Student: The target is a DUF4878 domain-containing protein from Prevotellaceae: MKNLLYLAIAFLVLSACSQASPEEEAAKAAQGYYARLLDNSPEDFLKGRVGADSLPEAYKAQLLKNYQQYMEEMVETHGGIREVRVSENTGYRDTTQNLTYVFLMLCFNDSTQEEVTVPMLNVSGEWKMK

The starting nanobody, numbered sequentially, is: QVQLVESGGGLVQAGDSLTLSCAASGRTFSTLVMGWFRQHPGKEREFVASINLILDELYYADSVKGRFTISRDDVKNMVYLQMNSLKPEDTAVYYCAASESFRSPTRTYGYDYWGQGTQVTVSS

Folding the sequences together gives this model.
């Protein structure tokens, strides 16, 4: 118990010592969730969404189907997403909605790229997609 | 069929804020890509912002990043465009658009359904 708590505290301290801002931490979390789509793990992408555990099973099934459609359409138009990077643009916080907006770069196999903005929430210390 | 109705346009002064609204009906709202385009006099429609309502993935034209925010209200089936720090060059007719496809979220040809447009005029 103390070792797990200490490791969790040490992990948080190490993240702060790396000088990552909350916006940078949120962007890395969003990048990690998008990597699940690229790795054919749409269920893990869904788990990155706020409130996913509370969604009805039929609605989750529809979301997973829509995520597959999204990836298929990216293949159709751009040859697929090759990688997702955190953009050089720094994210920002909207305190009125309690959202942190982060920027990801979708890098496509056709050598083009598109910056997307992803709204994020911090839920009990964990960054989730809205 | 998706029907779109814009509202909230008007005359404002440079530096002011304005919120545009787009009501969507006729299809399940949360499965659409919805966007805002604008048309300056004598010009083609240009992309402003869009939202993939499935992934909550937001797209912005470089000219509006940091000033405009697109958002959604699933209870009212509305998409909003909050426009802050308005400039005279933001003067245009603003159109709401919708698509059932994720293929071209920043291009006019990616959208099958269009609203009637609402005028935004920003005086100096």
């Amino acid at each position: 118990m103390k070792n797990l708590l200490y490791l969790a505290i040490a992990f948080l301290v190490l993240s702060a010592c790396s000088q990552a801002s909350p916006e940078e931490e949120a962007a890395k979390a969003a990048q990690g969730y998008y990597a699940r789509l690229l790795d054919n793990s749409p269920e893990d992408f869904l788990k990155g969404r706020v409130g996913a555990d509370s969604l009805p099973e039929a609605y989750k099934a529809q979301l997973l189907k829509n995520y597959q459609q999204y990836m298929e359409e990216m293949v159709e138009t751009h040859g697929g997403i090759r990688e997702v990077r955190v953009s050089e643009n720094t994210g920002y916080r909207d305190t009125t909605q309690n959202l942190t907006y982060v920027f990801l770069m979708l890098c496509f196999n056709d050598s083009t790229q598109e910056e997307v903005t992803v709204p994020m929430l911090n839920v009990s210390g964990e960054w989730k997609m809205k | 069929q998706v029907q779109l109705v814009e509202s909230g346009g008007g005359l404002v002064q440079a530096g002011d804020s304005l919120t545009l609204s787009c009501a969507a009906s006729g299809r399940t709202f949360s499965t659409l890509v919805m966007g805002w385009f604008r048309q300056h006099p004598g010009k083609e429609r240009e992309f402003v912002a869009s939202i993939n309502l499935i992934l909550d993935e937001l797209y912005y034209a470089d000219s509006v990043k940091g000033r405009f925010t697109i958002s959604r209200d699933d209870v009212k089936n509305m998409v909003y465009l909050q426009m802050n720090s308005l400039k005279p060059e933001d003067t245009a007719v603003y159109y709401c658009a919708a698509s059932e496809s994720f293929r071209s979220p920043t291009r006019t040809y990616g959208y099958d359904y269009w609203g009637q447009g609402t005028q935004v005029t920003v005086s100096s």

These structures and binding effects are model predictions, so experiments might show something different.

What does Glu57→Leu in CDR2 + Phe102→Tyr in CDR3 do?

Tutor: The variant is predicted to bind better and becomes the parent. Glu57 hydrogen-bonds to the target's Tyr34 and Tyr70, whereas leucine rests against Tyr34 and Val116, perhaps suiting that hydrophobic surface. Tyr102 adds a hydrogen bond to target Gln69. Either mutation could be responsible.

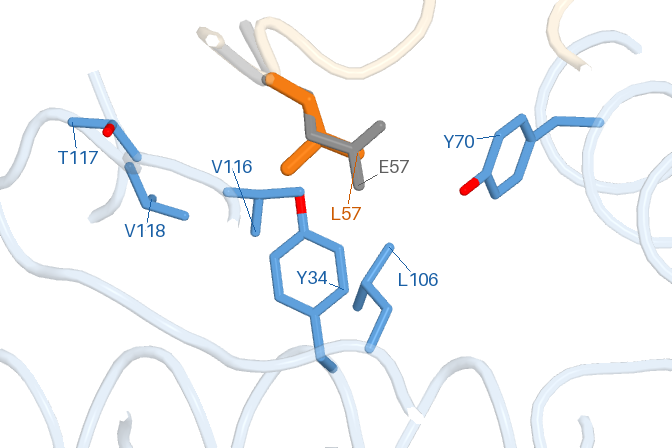
Glu57→Leu near Tyr34, Tyr70 and Val116, with the old side chain gray, the new orange and target residues blue. Only one of the repeated predictions is pictured each time, with dashes for its possible hydrogen bonds; the text follows the consensus of the predictions, so the two can differ.

Student: What about Ser101→His + Tyr102→Lys, both in CDR3?

Tutor: The modelled interaction gets weaker, so the parent stays. His101 lacks serine's hydrogen bond to target Glu73. Lys102 forms a salt bridge with that glutamate but loses the bond to Gln69. The new charge pair apparently cannot cover the losses.

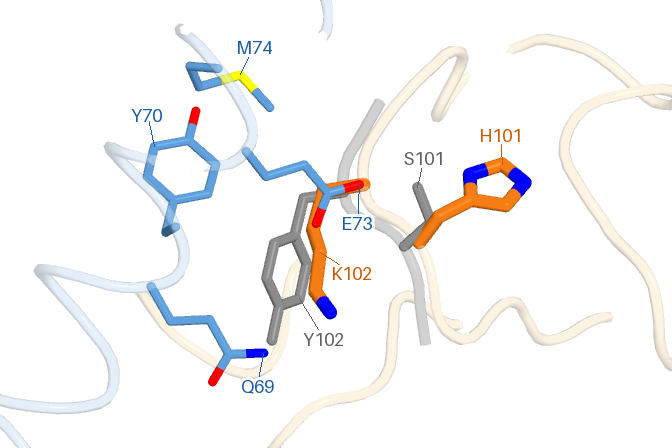
Ser101→His + Tyr102→Lys beside the target's Gln69, Tyr70 and Glu73.

Student: And Leu55→Ser in CDR2 + Tyr102→Leu?

Tutor: This variant is far less likely to bind, by the model. In the parent, Leu55 nestles among the target's Phe45, Tyr67 and Tyr70, and Tyr102 lies against Tyr70 and Glu73. The variant has no reliable placement, so its contacts cannot tell us which mutation matters.

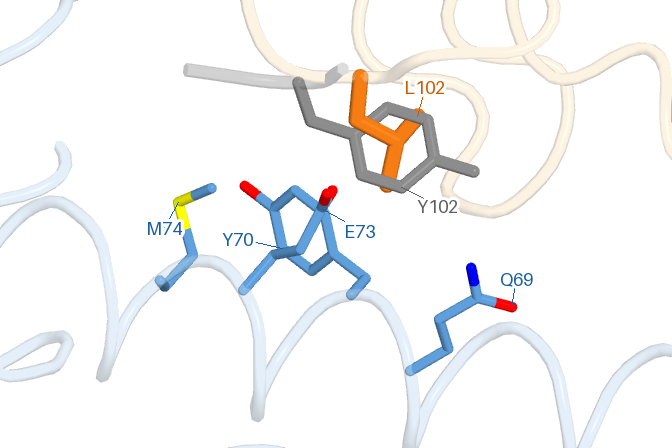
Tyr102→Leu with target residues Gln69, Tyr70, Glu73 and Met74.

Student: How does Leu57→Ile + Arg103→Glu in CDR3 fare?

Tutor: Predicted binding is about the same, and the parent stays. Ile57 keeps target Val116 but loses Tyr34. Glu103, like arginine, touches target Thr77 and bonds to His78 through its backbone. That suggests position 103 can do without a positive charge.

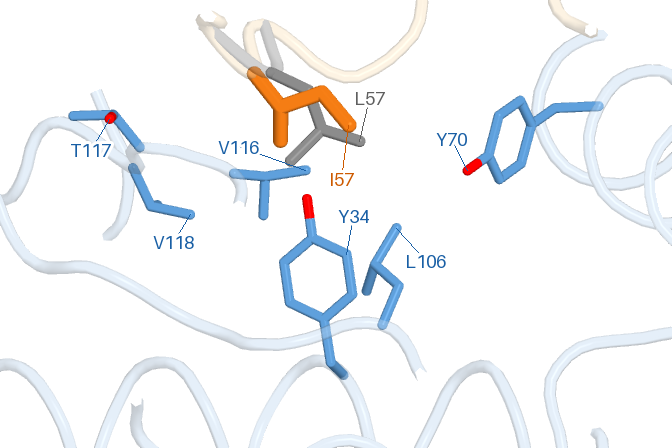
Leu57→Ile near the target's Tyr34 and Val116.

Student: What happens with Leu55→Asn alone?

Tutor: It is expected to be a much weaker binder. No dependable bound arrangement emerges. Asparagine is close to leucine in size, but its polar amide is probably a poor partner for the target's aromatic cluster.

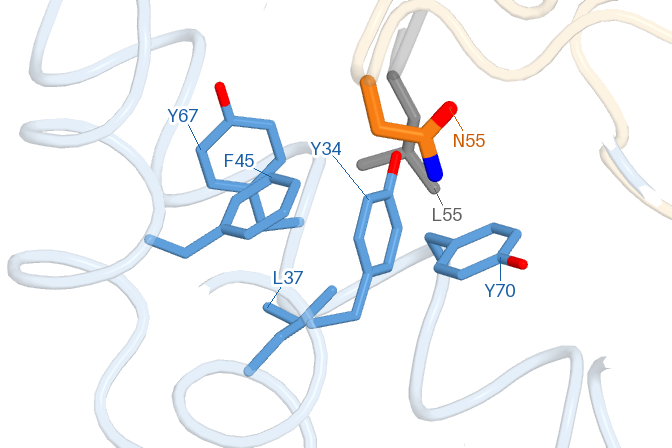
Leu55→Asn amid the target's Phe45, Tyr67 and Tyr70.

Student: And Leu55→Ser by itself?

Tutor: It too is predicted to bind far worse, again without a trustworthy placement. Small, polar serine presumably leaves the cluster unfilled. This mutation is enough to account for the earlier paired result, leaving the effect of Leu102 unknown.

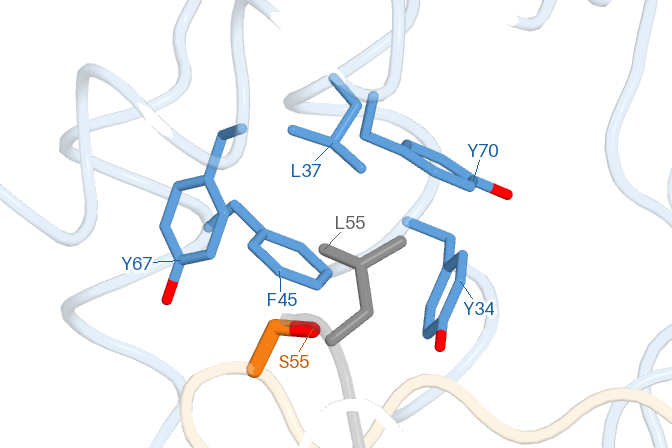
Leu55→Ser facing target residues Phe45, Tyr67 and Tyr70.

Student: What does Arg103→Ile do?

Tutor: The modelled interaction gets much weaker. Isoleucine still touches target Thr77, but the backbone bond to His78 goes, as does the bond from binder Tyr102 to target Gln69. Since glutamate seems tolerated, this position may prefer a flexible, polar side chain to a branched, hydrophobic one.

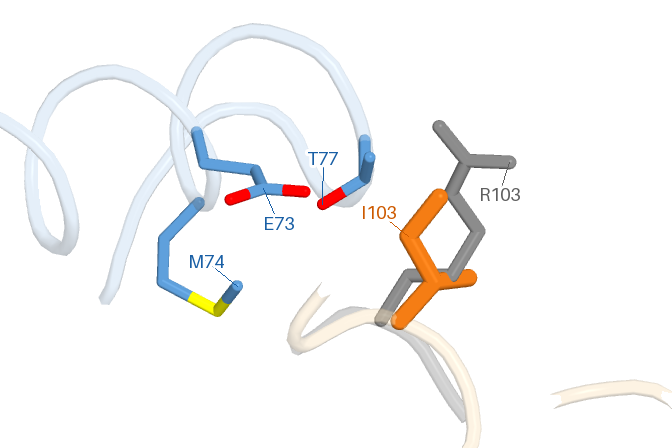
Arg103→Ile beside the target's Glu73, Met74 and Thr77.

Student: How about Leu32→Gln in CDR1 + Ile54→Ala in CDR2?

Tutor: This is expected to be a stronger binder, and it becomes the parent. Leu32 has no consistent partner, while glutamine hydrogen-bonds to target Gln69. Ala54 keeps isoleucine's contact with target Tyr67 but releases Asn66, and binder Phe29 reaches target Gln62. Some hydrogen bonds elsewhere disappear, including Tyr102's to Gln69. A new polar partner or less bulk might help, but the two are not separated.

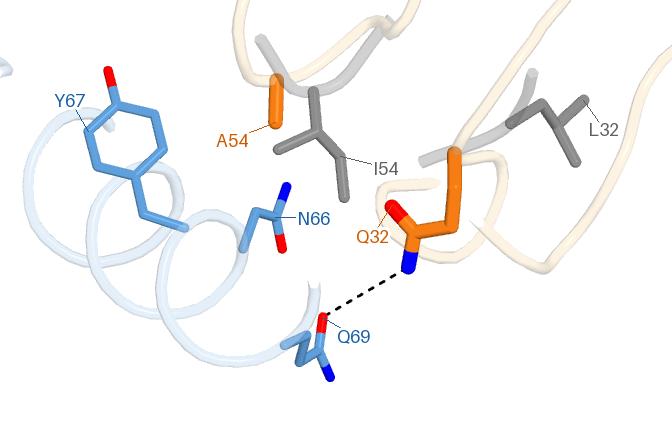
Leu32→Gln + Ile54→Ala near the target's Asn66, Tyr67 and Gln69.

Student: What about Asp56→Trp in CDR2?

Tutor: The variant is predicted to bind worse, so the parent stays. Aspartate only grazes the target, while tryptophan leans on its Arg49 and Lys130. The added contact doesn't explain the decline, though a bulky ring may be awkward at this charged edge.

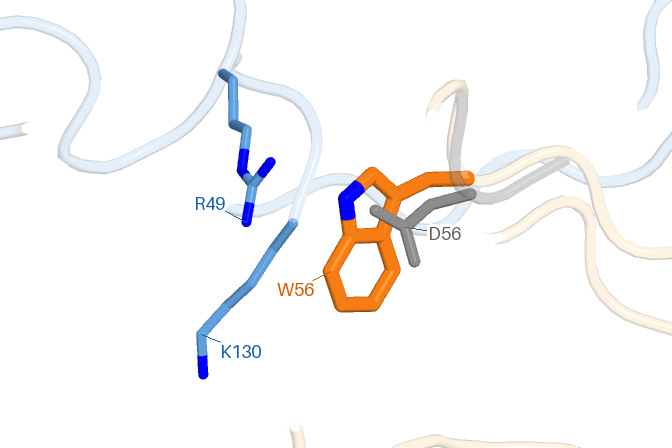
Asp56→Trp next to target residues Arg49 and Lys130.

Student: And Leu55→Ile + Ser101→Tyr?

Tutor: By the model, binding is much less likely. Ile55 meets the same target rings as leucine, but the binder's Tyr101 finds no lasting contact, giving up serine's bond to target Glu73. Binder Ala54 also loses target Tyr67. Both the altered branching and the lost bond could contribute.

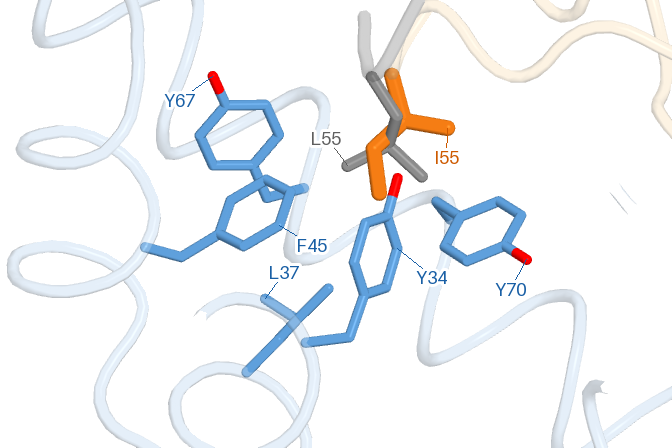
Leu55→Ile among the target's Phe45, Tyr67 and Tyr70.

Student: What if the pair is Leu55→Ile + Arg103→Lys?

Tutor: The modelled interaction gets weaker, and the parent stays. In this parent Arg103 forms a salt bridge with target Glu76, which lysine preserves. Ile55 again keeps its aromatic partners. Binder Lys65 slips off target Phe103, but the contacts otherwise explain little.

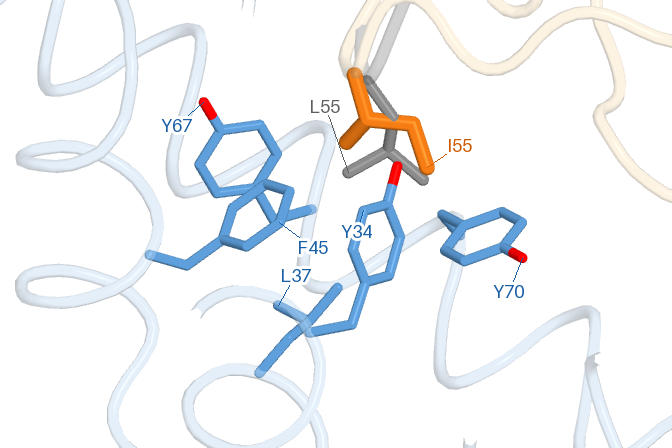
Leu55→Ile with target residues Tyr34, Leu37, Phe45, Tyr67 and Tyr70.

Student: How does Leu57→Pro fare?

Tutor: It is expected to be a weaker binder. Proline keeps target Val116 and loses Tyr34, but so does the apparently tolerated isoleucine. Its constrained backbone may be the trouble, since neighboring binder Leu58 makes a backbone hydrogen bond with the target's strand at Thr117.

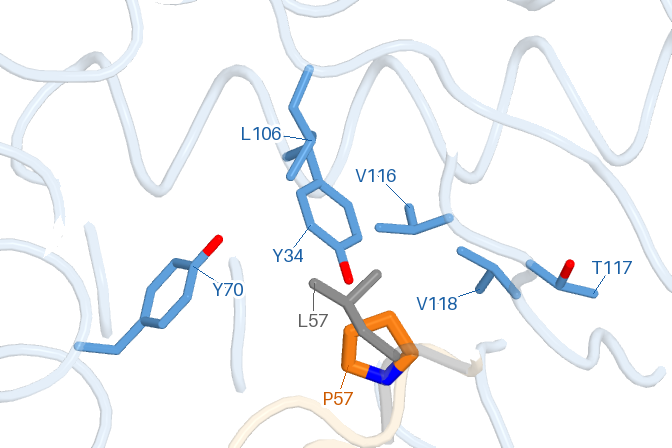
Leu57→Pro near the target's Tyr34, Val116 and Thr117.

Student: What comes of Ser101→Asn + Arg103→Lys?

Tutor: Predicted binding hardly changes, so the parent stays. Asn101 merely brushes target Glu73, suggesting serine's hydrogen bond is dispensable, and Lys103 keeps the Glu76 salt bridge. With lysine tolerated here, Ile55 becomes the likelier liability in their earlier pairing.

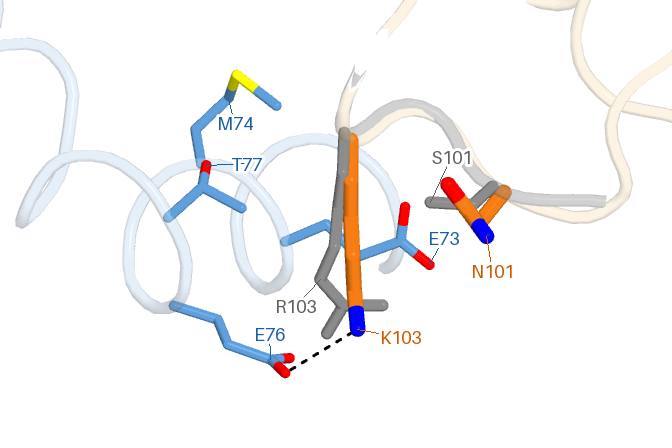
Ser101→Asn + Arg103→Lys beside the target's Glu73, Glu76 and Thr77.

Student: And Leu55→Phe + Tyr102→Arg?

Tutor: That pair is predicted to bind far worse. Phe55 adds target Tyr34 and Leu37 to leucine's partners. Arg102 hydrogen-bonds to target Asn66 and Gln69 and forms a salt bridge with Glu73. Yet binder Ala54 and Ser101 lose their contacts, so the larger side chains may push the loops out of position.

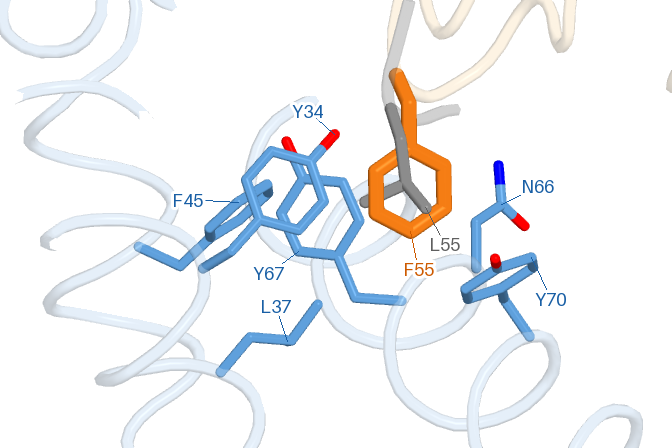
Leu55→Phe amid the target's Tyr34, Leu37, Phe45, Tyr67 and Tyr70.

Student: What does Asn52→Ile in CDR2 do?

Tutor: The variant is more likely to bind, by the model, and becomes the parent. Both side chains only skim target Tyr70, so the effect looks indirect. Binder Leu55 gains target Tyr34, and binder Tyr59 regains a hydrogen bond to target Glu114, although Ala54 loses Tyr67. Isoleucine may settle the loop into a better shape.

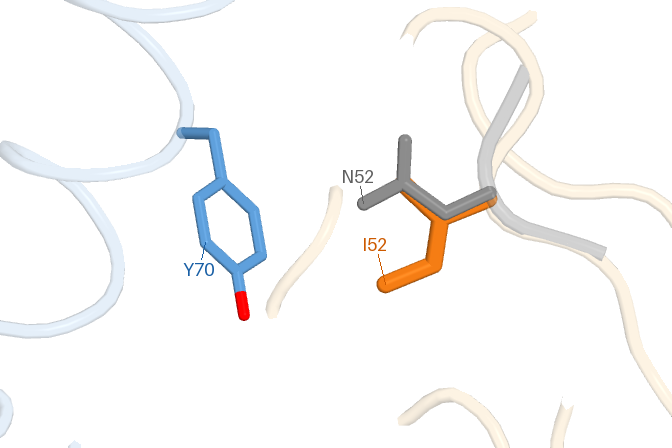
Asn52→Ile near the target's Tyr70.

Student: What about Tyr102→Phe?

Tutor: The modelled interaction is essentially unchanged, and the parent keeps its tyrosine. Both rings lie against the target's Gln69, Tyr70 and Glu73, with the same backbone bond to Glu73. The hydroxyl seems optional, which hints that Leu57 drove the first gain, though the background differs.

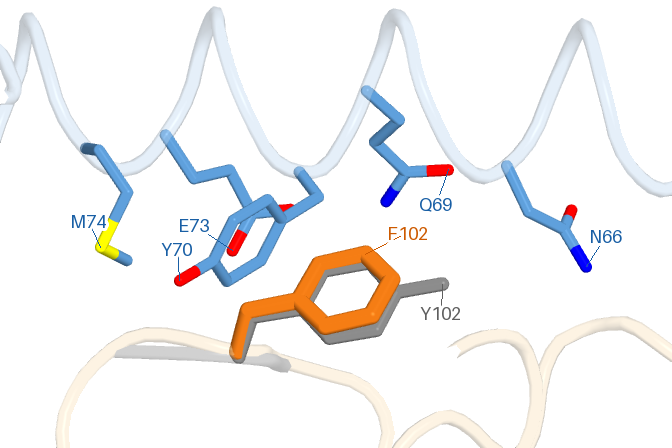
Tyr102→Phe against target residues Gln69, Tyr70 and Glu73.

Student: And Asp56→Gly?

Tutor: It is predicted to bind about as well, so aspartate stays. Glycine all but abandons the contact with target Lys130, while binder Asp74 gains a salt bridge to target Arg49. Either that compensates, or the side chain at 56 contributes little.

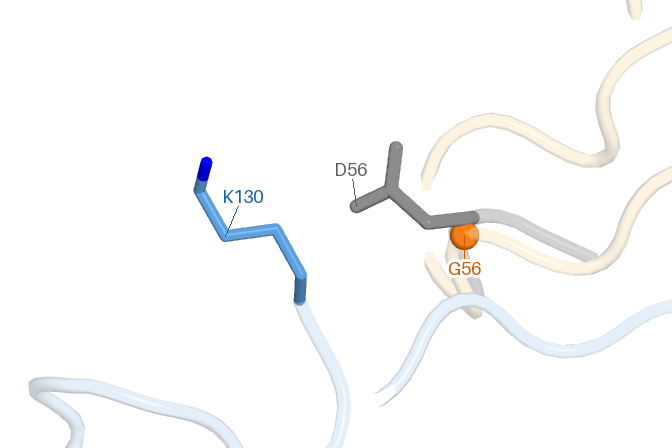
Asp56→Gly beside the target's Lys130.

Student: How does Leu57→Arg + Tyr102→Phe fare?

Tutor: It is expected to be a much weaker binder. Arg57 keeps target Tyr34 and Val116 and adds a hydrogen bond to Tyr70, but binder Leu55 loses Tyr34. Phe102 keeps its partners, adds target Asn66 and is neutral alone. That points to arginine, whose charge probably sits badly on this hydrophobic patch.

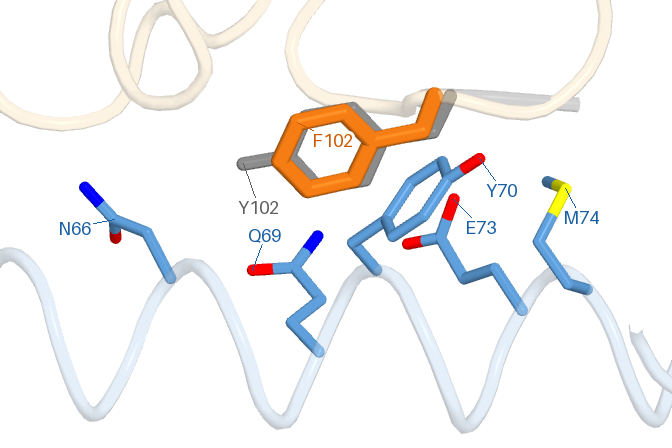
Tyr102→Phe with the target's Asn66, Gln69, Tyr70 and Glu73.

Student: Which design is best overall?

Tutor: The one carrying Leu32→Gln + Asn52→Ile + Ile54→Ala + Glu57→Leu + Phe102→Tyr. It is predicted to bind far better than the starting nanobody, with a confidently modelled interface.

Its sequence is: QVQLVESGGGLVQAGDSLTLSCAASGRTFSTQVMGWFRQHPGKEREFVASIILALDLLYYADSVKGRFTISRDDVKNMVYLQMNSLKPEDTAVYYCAASESYRSPTRTYGYDYWGQGTQVTVSS

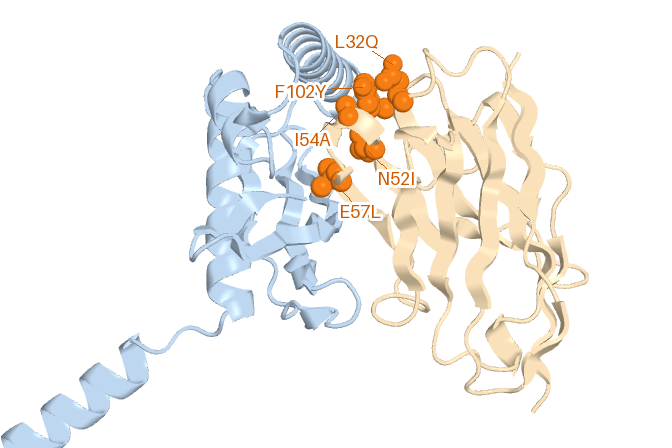
The final complex, with the target pale blue, the binder pale orange and side chains that differ from the start as orange spheres.

Student: What does this target want from a binder?

Tutor: The predictions favor a closely fitted, hydrophobic CDR2. Leu55 sits among the target's Tyr34, Phe45, Tyr67 and Tyr70, and every variant replacing it is predicted to bind worse. Position 57 suits leucine, or probably isoleucine, against target Val116. Ile52 seems to help indirectly, while Gln32 and Ala54 are supported only as a pair.

Along the target's strand, binder Leu58 bonds to Thr117, Tyr59 to Glu114 and Lys65 to Glu115, though none of these is varied. On the target's helix, the predictions favor an aromatic ring at binder position 102 against Tyr70 and Glu73, a small polar residue at 101, and a long polar one at 103.

They disfavor polar residues at 55, tryptophan at 56, proline and probably charge at 57, and isoleucine at 103. Extra contacts alone are a poor guide, since several variants gain them and are still predicted to bind worse.